The binder covers a mostly helical face of a phage tail protein from Burkholderiales. This surface combines a patch of nonpolar side chains with charged residues around its rim, and it extends across a loop to a helix near the end of the chain.

Target sequence: MNVTINTTPTQQIIAAAVREAEVIDGAGRAIKLRKPGVLAQFRLVEAVGDAAKNAVYMGMCMPLLFVASIDGEDVEPIARKSELEALINRLGEEGVAAIMAKVDEVFGASDPEADKAALKKSQQPPQ

Starting binder sequence: SEETKALIAFLRMSLENLLDILIEVMDSGDGDNDELYEKLLDNFHEIFYILIKASESASDEEDAEEIIELIDRTFDIQLKIFIKMWKNN

The predicted pose of the binder on its target:
């Protein structure tokens, strides 16, 4: 006699709607990409410590959070700076370039005007 | 808290102002804009970092949800600016 269901239907529907993409890099690796959630963003800031204050450094790291698997092997969530650096070394220039291009193509659809409109609409006054 | 709500409102307005500047920079297209894009990236990132820290101390669920939404939006904007800078190299 056991245990009720651990996940809500809403969480299941939202997870199923998460877009994935795949790219073959110049080294022939099949890289699967998925948009990171806010938890992954928190973990990145924590993992890199004081380096998190460097905007350019963080900008280089953010695309790497999209990496879900390489050649069918899941990539563990980044929890330490050494894991981030190891991923960069593994991917090399060819891996990083392919990720940058595919993230831009699939996940970079909004423009600044759309971003501005979204900020205003999310702040609806209660009346 | 009232302090948290005031901070959120300030950061939201700051994001809107920075987006106006970003649009102007993208429209002007007056040669190499790498320095301007880097300054914009720095400013959006500062807001991102402040939002991360604010989320750690937010006790009101409604405030926390709004902060999380802003974190995710600012992440997307930073990513777009960085990729644009990367392509210009």
């Amino acid at each position: 006699m056991n245990v009720t269901i651990n996940t809500t239907p809403t969480q299941q529907i939202i997870a199923a709607a998460v877009r994935e993409a795949e790219v073959i890099d110049g080294a022939g690796r099949a890289i699967k990409l998925r948009k990171p959630g806010v938890l992954a963003q928190f973990r990145l800031v924590e993992a890199v410590g004081d380096a998190a204050k460097n905007a350019v450094y963080m900008g280089m790291c953010m695309p790497l959070l999209f990496v879900a698997s390489i050649d069918g092997e899941d990539v563990e969530p980044i929890a330490r700076k050494s894991e981030l650096e190891a991923l960069i070394n593994r991917l090399g220039e060819e891996g990083v370039a392919a990720i940058m291009a595919k993230v831009d193509e699939v996940f970079g659809a909004s423009d600044p005007e759309a971003d501005k409109a979204a900020l205003k609409k999310s702040q609806q006054p209660p009346q | 808290s009232e302090e948290t709500k005031a901070l959120i409102a300030f950061l939201r307005m700051s994001l809107e102002n920075l987006l106006d500047i970003l649009i102007e920079v993208m429209d002007s297209g007056d040669g190499d804009n790498d320095e301007l894009y880097e300054k914009l990236l720095d400013n959006f990132h500062e807001i991102f970092y402040i939002l991360i820290k604010a989320s750690e101390s937010a006790s009101d669920e409604e405030d926390a949800e709004e902060i999380i939404e802003l974190i995710d939006r600012t992440f997307d904007i930073q990513l777009k600016i960085f990729i644009k800078m990367w392509k210009n190299n």

All structures and binding outcomes here come from computation, not measurement. The binder has three helices: the first lies along target Pro112 to Gln123, the second crosses target Phe42 to Met62, and the third runs from target Lys35 toward Asp104. Each candidate makes substitutions in the baseline, the best binder so far, and is compared with it.

## Candidate 1

With Leu19Glu, Glu66Asp and Asp76Glu, predicted binding is weaker. Binder Leu19 rests against target Pro112, Asp115 and Lys116, whereas glutamate sits by Leu119 and hydrogen-bonds to Gln123 in a shifted pose. Binder position 76 keeps its salt bridge to target Lys35, and position 66 has no steady partner. Putting a charge in place of a nonpolar contact plausibly dislodges the first helix.

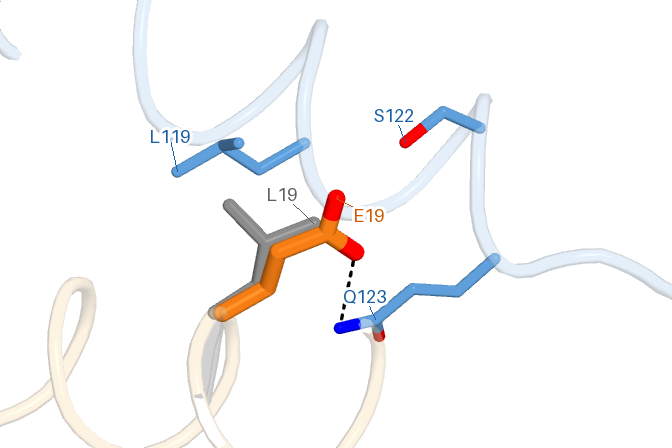
Leu19Glu near target Leu119, Ser122 and Gln123, with the old binder laid onto the new pose, the old side chain gray, the new one orange and target residues blue. The close-ups each come from a single predicted structure, whose polar contacts are dashed; only those that persist from model to model count as bonds in the text.

## Candidate 2

Leu41Asp, Tyr49Lys and Asp72Lys are computed to be highly unfavorable. No reliable pose emerges, so only the old contacts offer clues. Aspartate replaces a leucine touching target Ala55 and Val56, and lysines replace residues beside target Lys53 and Lys35, where repulsion is possible.

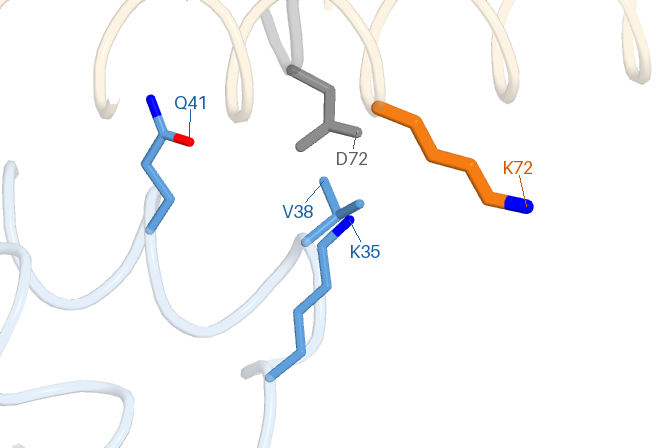
Asp72Lys with target Lys35, Val38 and Gln41.

## Candidate 3

Together, His45Met, Leu70Tyr and Arg73Phe are predicted to impair binding. Methionine stays against target Ala55 and Met58 but cannot make the histidine's hydrogen bond to the backbone of target Ala52. Both new aromatic rings touch target Leu119, apparently without compensating, and binder Arg12 loses its hydrogen bond to target Ser122.

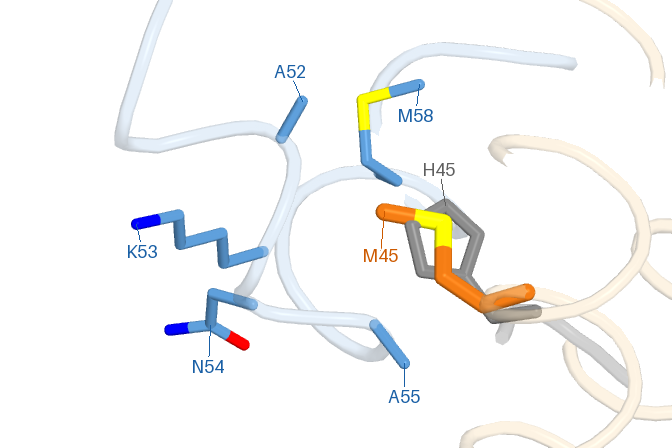
His45Met beside target Ala52, Ala55 and Met58.

## Candidate 4

The binder with His45Val, Phe48Met and Lys80Leu is predicted to bind much more weakly. The bond to target Ala52 disappears again. Binder Phe48 lies against target Val45 and Met62, while methionine only grazes Gln41. Leucine at binder position 80 touches target Pro112 but gives up a hydrogen bond to the Ser110 backbone and a salt bridge to Asp115. Any of these losses could contribute.

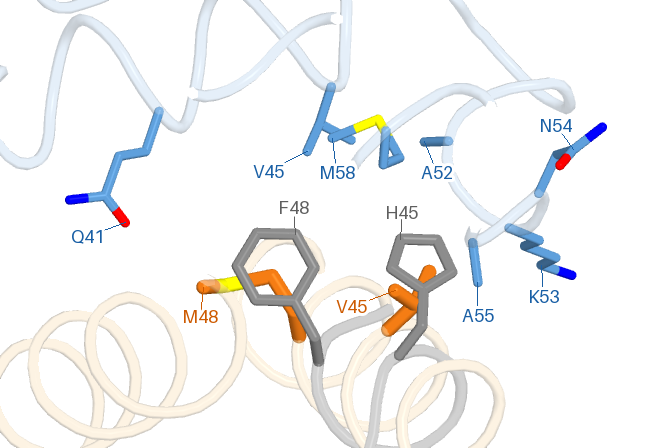
His45Val and Phe48Met with target Gln41, Val45, Ala52 and Ala55.

## Candidate 5

Predicted binding weakens with Tyr49Lys, Glu69Asp and Asp72Leu. Lysine leaves the tyrosine's contact with target Val45 and only brushes Ala52 and Lys53. Leucine keeps target Val38 but cannot pair with Lys35 or hydrogen-bond to Gln41. Binder position 69 loses just a faint contact with target Ser122, so the other two substitutions are likelier causes.

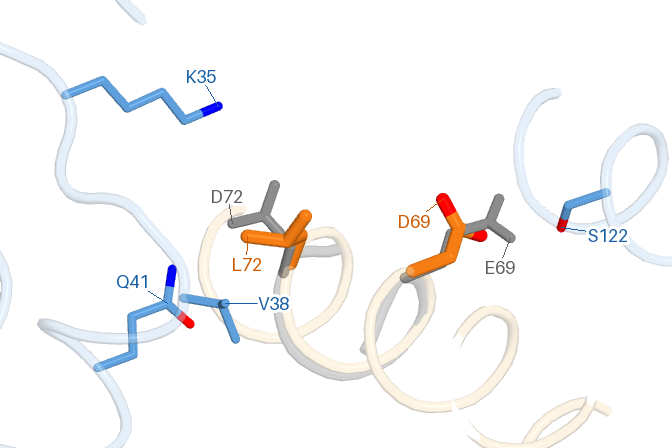
Asp72Leu and Glu69Asp with target Lys35, Val38, Gln41 and Ser122.

## Candidate 6

Leu22Ile, Phe48Gln and Ile52Tyr are predicted to impair binding severely. Glutamine loses target Met62 and hardly reaches Val45, while tyrosine keeps Phe42 but loses Val45. Binder position 22 also loosens from target Pro112. A polar amide and a bulky ring may both be poor fits for the nonpolar surface under the second helix.

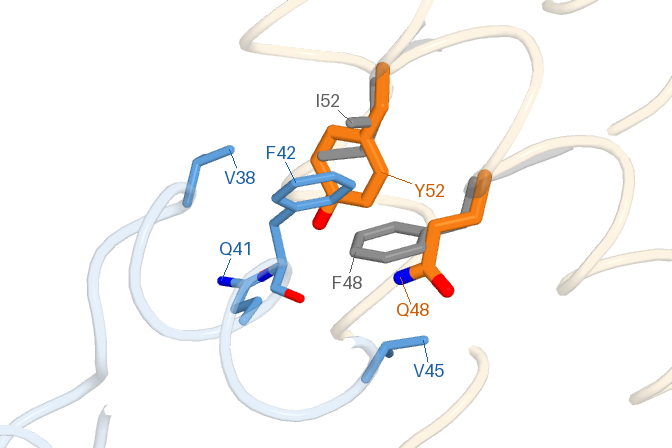
Ile52Tyr and Phe48Gln near target Phe42 and Val45, with the old binder laid onto the new pose.

## Candidate 7

Arg12Lys, Asp42Glu and Trp86Lys leave predicted binding about the same. Like arginine, lysine at binder position 12 hydrogen-bonds to target Ser122. Glutamate settles against target Ala55, and lysine at binder position 86 keeps Met100 while losing Ala97. These peripheral sites seem tolerant, but the substitutions are not carried forward.

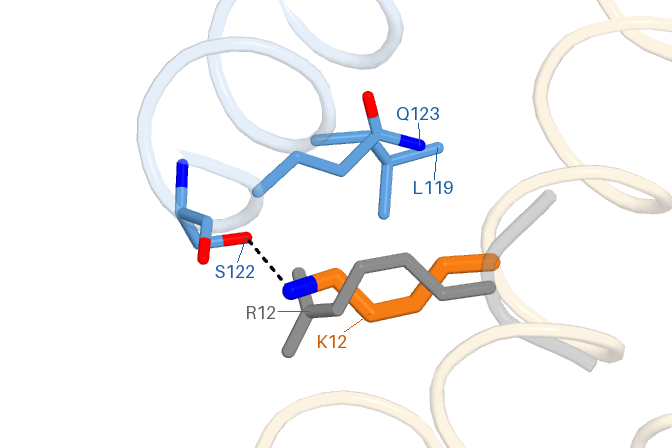
Arg12Lys beside target Leu119, Ser122 and Gln123.

## Candidate 8

With Phe48Leu, Tyr49Glu and Arg73Asp, predicted binding is far weaker. Leucine scarcely reaches target Val45 and misses Met62, suggesting that nonpolar character alone is not enough at binder position 48. Glutamate finds no steady partner, even with target Lys53 nearby. Aspartate still touches target Leu119, but the first helix loses contacts with target Pro112 and Glu113.

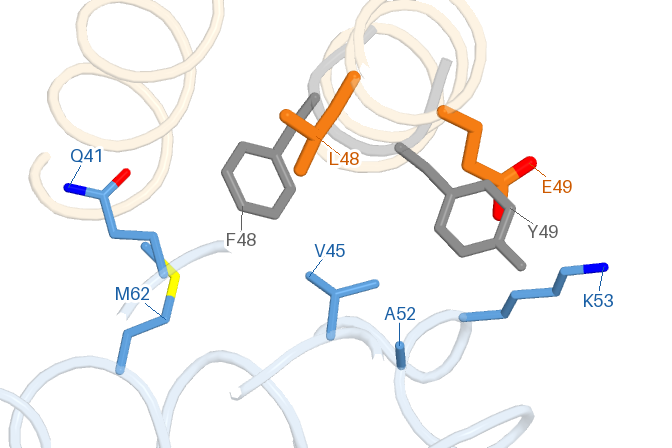
Phe48Leu and Tyr49Glu with target Val45, Lys53 and Met62.

## Candidate 9

The combination of Glu66Ser, Glu69Tyr and Phe75Ile is computed to be strongly unfavorable. Binder Phe75 nestles among target Pro36, Gln41, Met62, Leu65 and Phe66, and the smaller isoleucine retains only Gln41. Tyrosine meets target Ser122, while serine has no steady contact. An underfilled hydrophobic pocket is the likeliest explanation.

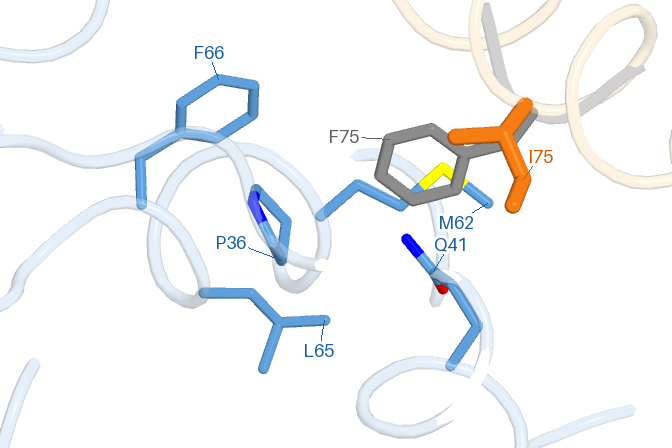
Phe75Ile among target Pro36, Gln41, Met62, Leu65 and Phe66.

## Candidate 10

Predicted binding is essentially unchanged by Arg12Ile, Ile83Phe and Trp86Lys. Phenylalanine extends binder position 83 from target Asp104 to Met100 and Val103. Meanwhile, isoleucine gives up the arginine's hydrogen bonds to target Leu119 and Ser122, and lysine loses Ala97. Gains and losses may cancel, and the baseline remains the starting design.

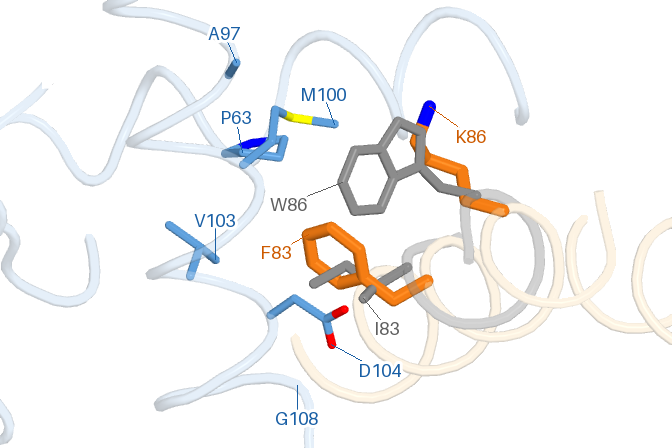
Ile83Phe and Trp86Lys near target Ala97, Met100, Val103 and Asp104.

## Candidate 11

Asp42Glu, Tyr49Leu and Ile83Phe are predicted to improve binding. Phenylalanine now spans target Pro63, Met100, Val103 and Asp104, plausibly burying more nonpolar surface than isoleucine. Leucine preserves the contact with target Val45, and glutamate only skims Ala55. Asp42Glu and Ile83Phe have each appeared in a neutral candidate, so the gain cannot be assigned to one change. All three enter the baseline.

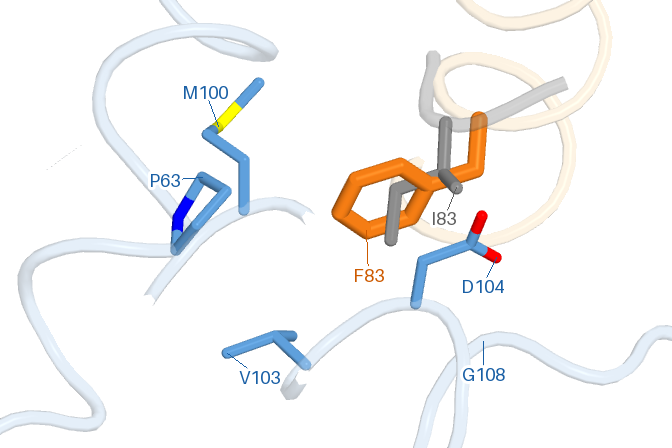
Ile83Phe against target Pro63, Met100, Val103 and Asp104.

## Candidate 12

Carrying Glu16Asp, Glu42Phe and Phe83Gln, the binder is predicted to bind more weakly. Glutamine hydrogen-bonds to the backbone of target Met100 but loses Pro63 and Val103. Aspartate trades contact with target Leu119 for a salt bridge to Lys116, and the new phenylalanine hardly meets target Ala55. The added polar bonds apparently do not repay the lost packing.

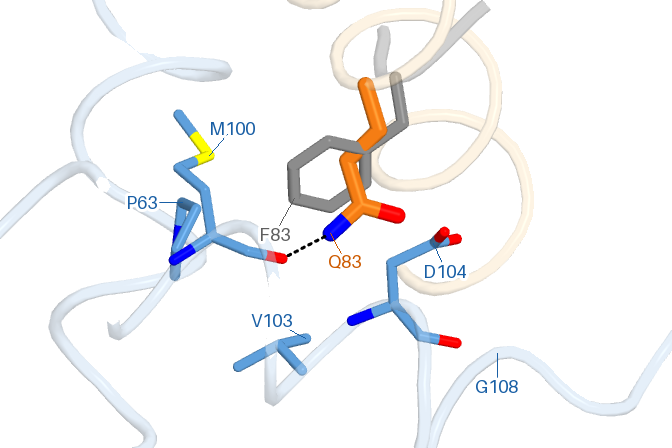
Phe83Gln near target Pro63, Met100, Val103 and Asp104.

## Candidate 13

Arg12Gln, Ile68Leu and Asp72Gln make little difference to predicted binding. Binder Gln12 hydrogen-bonds to target Gln123 and the Leu119 backbone, and leucine moves from target Val38 to Phe42. Binder Gln72 forfeits the salt bridge to target Lys35, so that pairing seems dispensable here. The baseline stands.

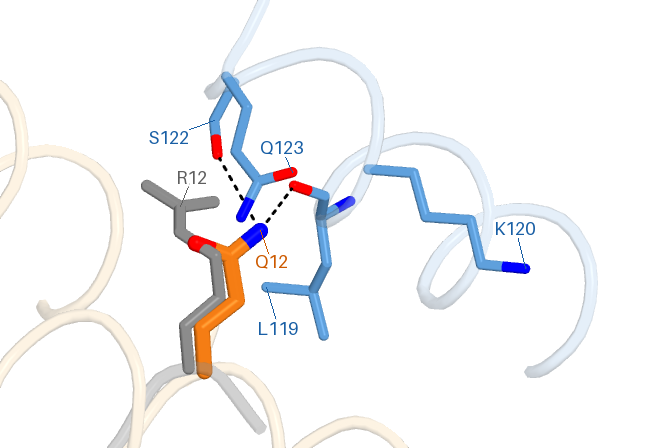
Arg12Gln beside target Leu119, Ser122 and Gln123.

## Candidate 14

His45Leu, Phe75Glu and Leu79Val are computed to be very unfavorable. Glutamate hydrogen-bonds to target Gln41 but abandons Pro36, Leu65 and Phe66, bringing a charge to a largely nonpolar pocket. The shorter valine also loses target Phe66, and leucine cannot hydrogen-bond to Ala52. Damage to the hydrophobic center probably accounts for much of the effect.

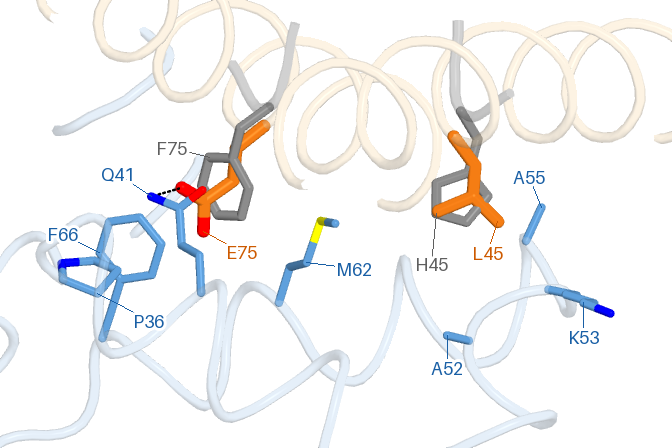
Phe75Glu and His45Leu with target Pro36, Gln41, Ala52, Met62 and Phe66.

## Candidate 15

With His45Asn, Glu56Lys and Lys87Arg, predicted binding is stronger. Unlike the nonpolar replacements for histidine, asparagine keeps the hydrogen bond to the backbone of target Ala52. Lysine removes a negative charge close to target Glu46, probably easing repulsion, although it forms no salt bridge. Arginine keeps the salt bridge to target Asp104 and also lies against that residue. Their separate contributions are unknown, and all three join the baseline.

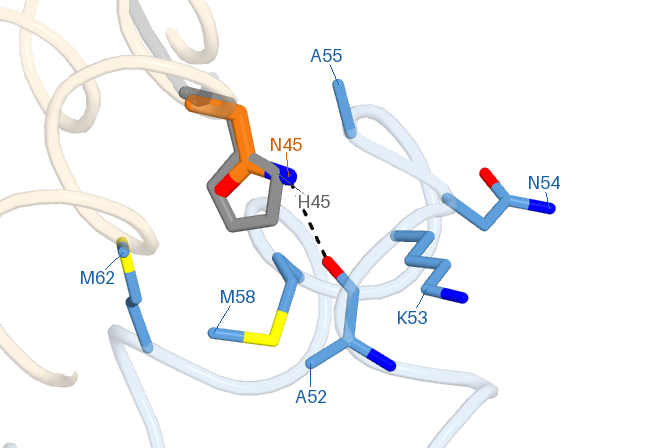
His45Asn beside target Ala52, Lys53 and Ala55.

## Candidate 16

Ile23Glu, Leu49Val and Asp72Glu are predicted to impair binding. Binder Glu23 gains a salt bridge to target Lys116 but sits near the like charge of Glu113. Valine keeps target Ala52 and no longer reaches Val45 or Lys53. Binder Glu72 retains target Val38 while losing its bonds to Lys35 and Gln41. Repulsion and reduced packing may both matter.

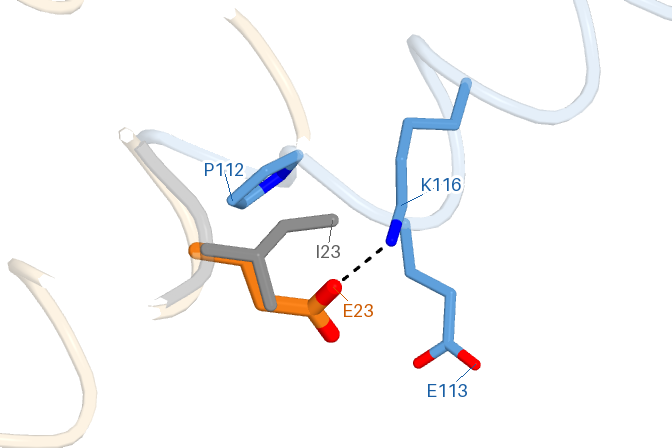
Ile23Glu with target Pro112, Glu113 and Lys116.

## The resulting binder

Candidate 15 is the best design overall, with a confidently modelled interface and stronger predicted binding than the start. It carries Asp42Glu, His45Asn, Tyr49Leu, Glu56Lys, Ile83Phe and Lys87Arg.

Final binder sequence: SEETKALIAFLRMSLENLLDILIEVMDSGDGDNDELYEKLLENFNEIFLILIKASKSASDEEDAEEIIELIDRTFDIQLKIFFKMWRNN

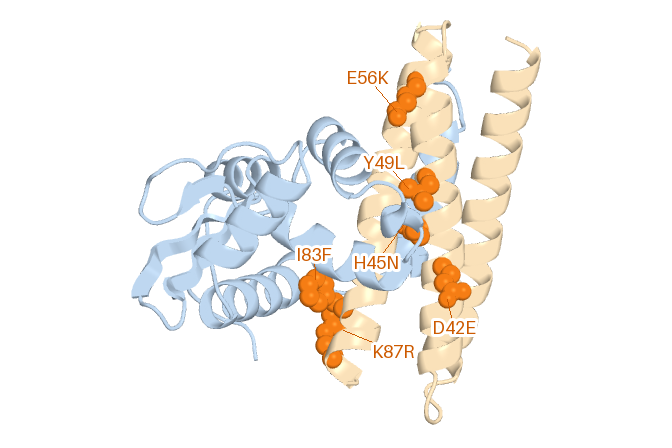
The final complex, with the target pale blue, the binder pale orange and the side chains that differ from the start as orange spheres.

## What the predictions favor

Because substitutions come in groups, these preferences are inferences. The predictions favor an aromatic center, with binder Phe75 in the pocket lined by target Pro36, Met62, Leu65 and Phe66, and binder Phe48 over target Val45 and Met62. Every candidate replacing either ring has much weaker predicted binding. Around them, binder Leu41, Leu49, Ile52, Leu79 and Phe83 supply nonpolar side chains large enough to reach the target, while binder Leu19 and Ile23 cover target Pro112.

At the rim, the predictions favor a hydrogen-bond donor such as asparagine at binder position 45, facing the target Ala52 backbone. They also favor complementary charges: binder Asp76 by target Lys35, binder Lys80 by target Asp115, and binder Arg87 by target Asp104. Binder position 72 accepts aspartate or glutamine, and positions 12 and 86 appear tolerant.

The changes to avoid are shrinking the central rings, placing charged or polar groups on the nonpolar contacts, making binder position 45 nonpolar, and setting acidic side chains beside target Glu46 or Glu113.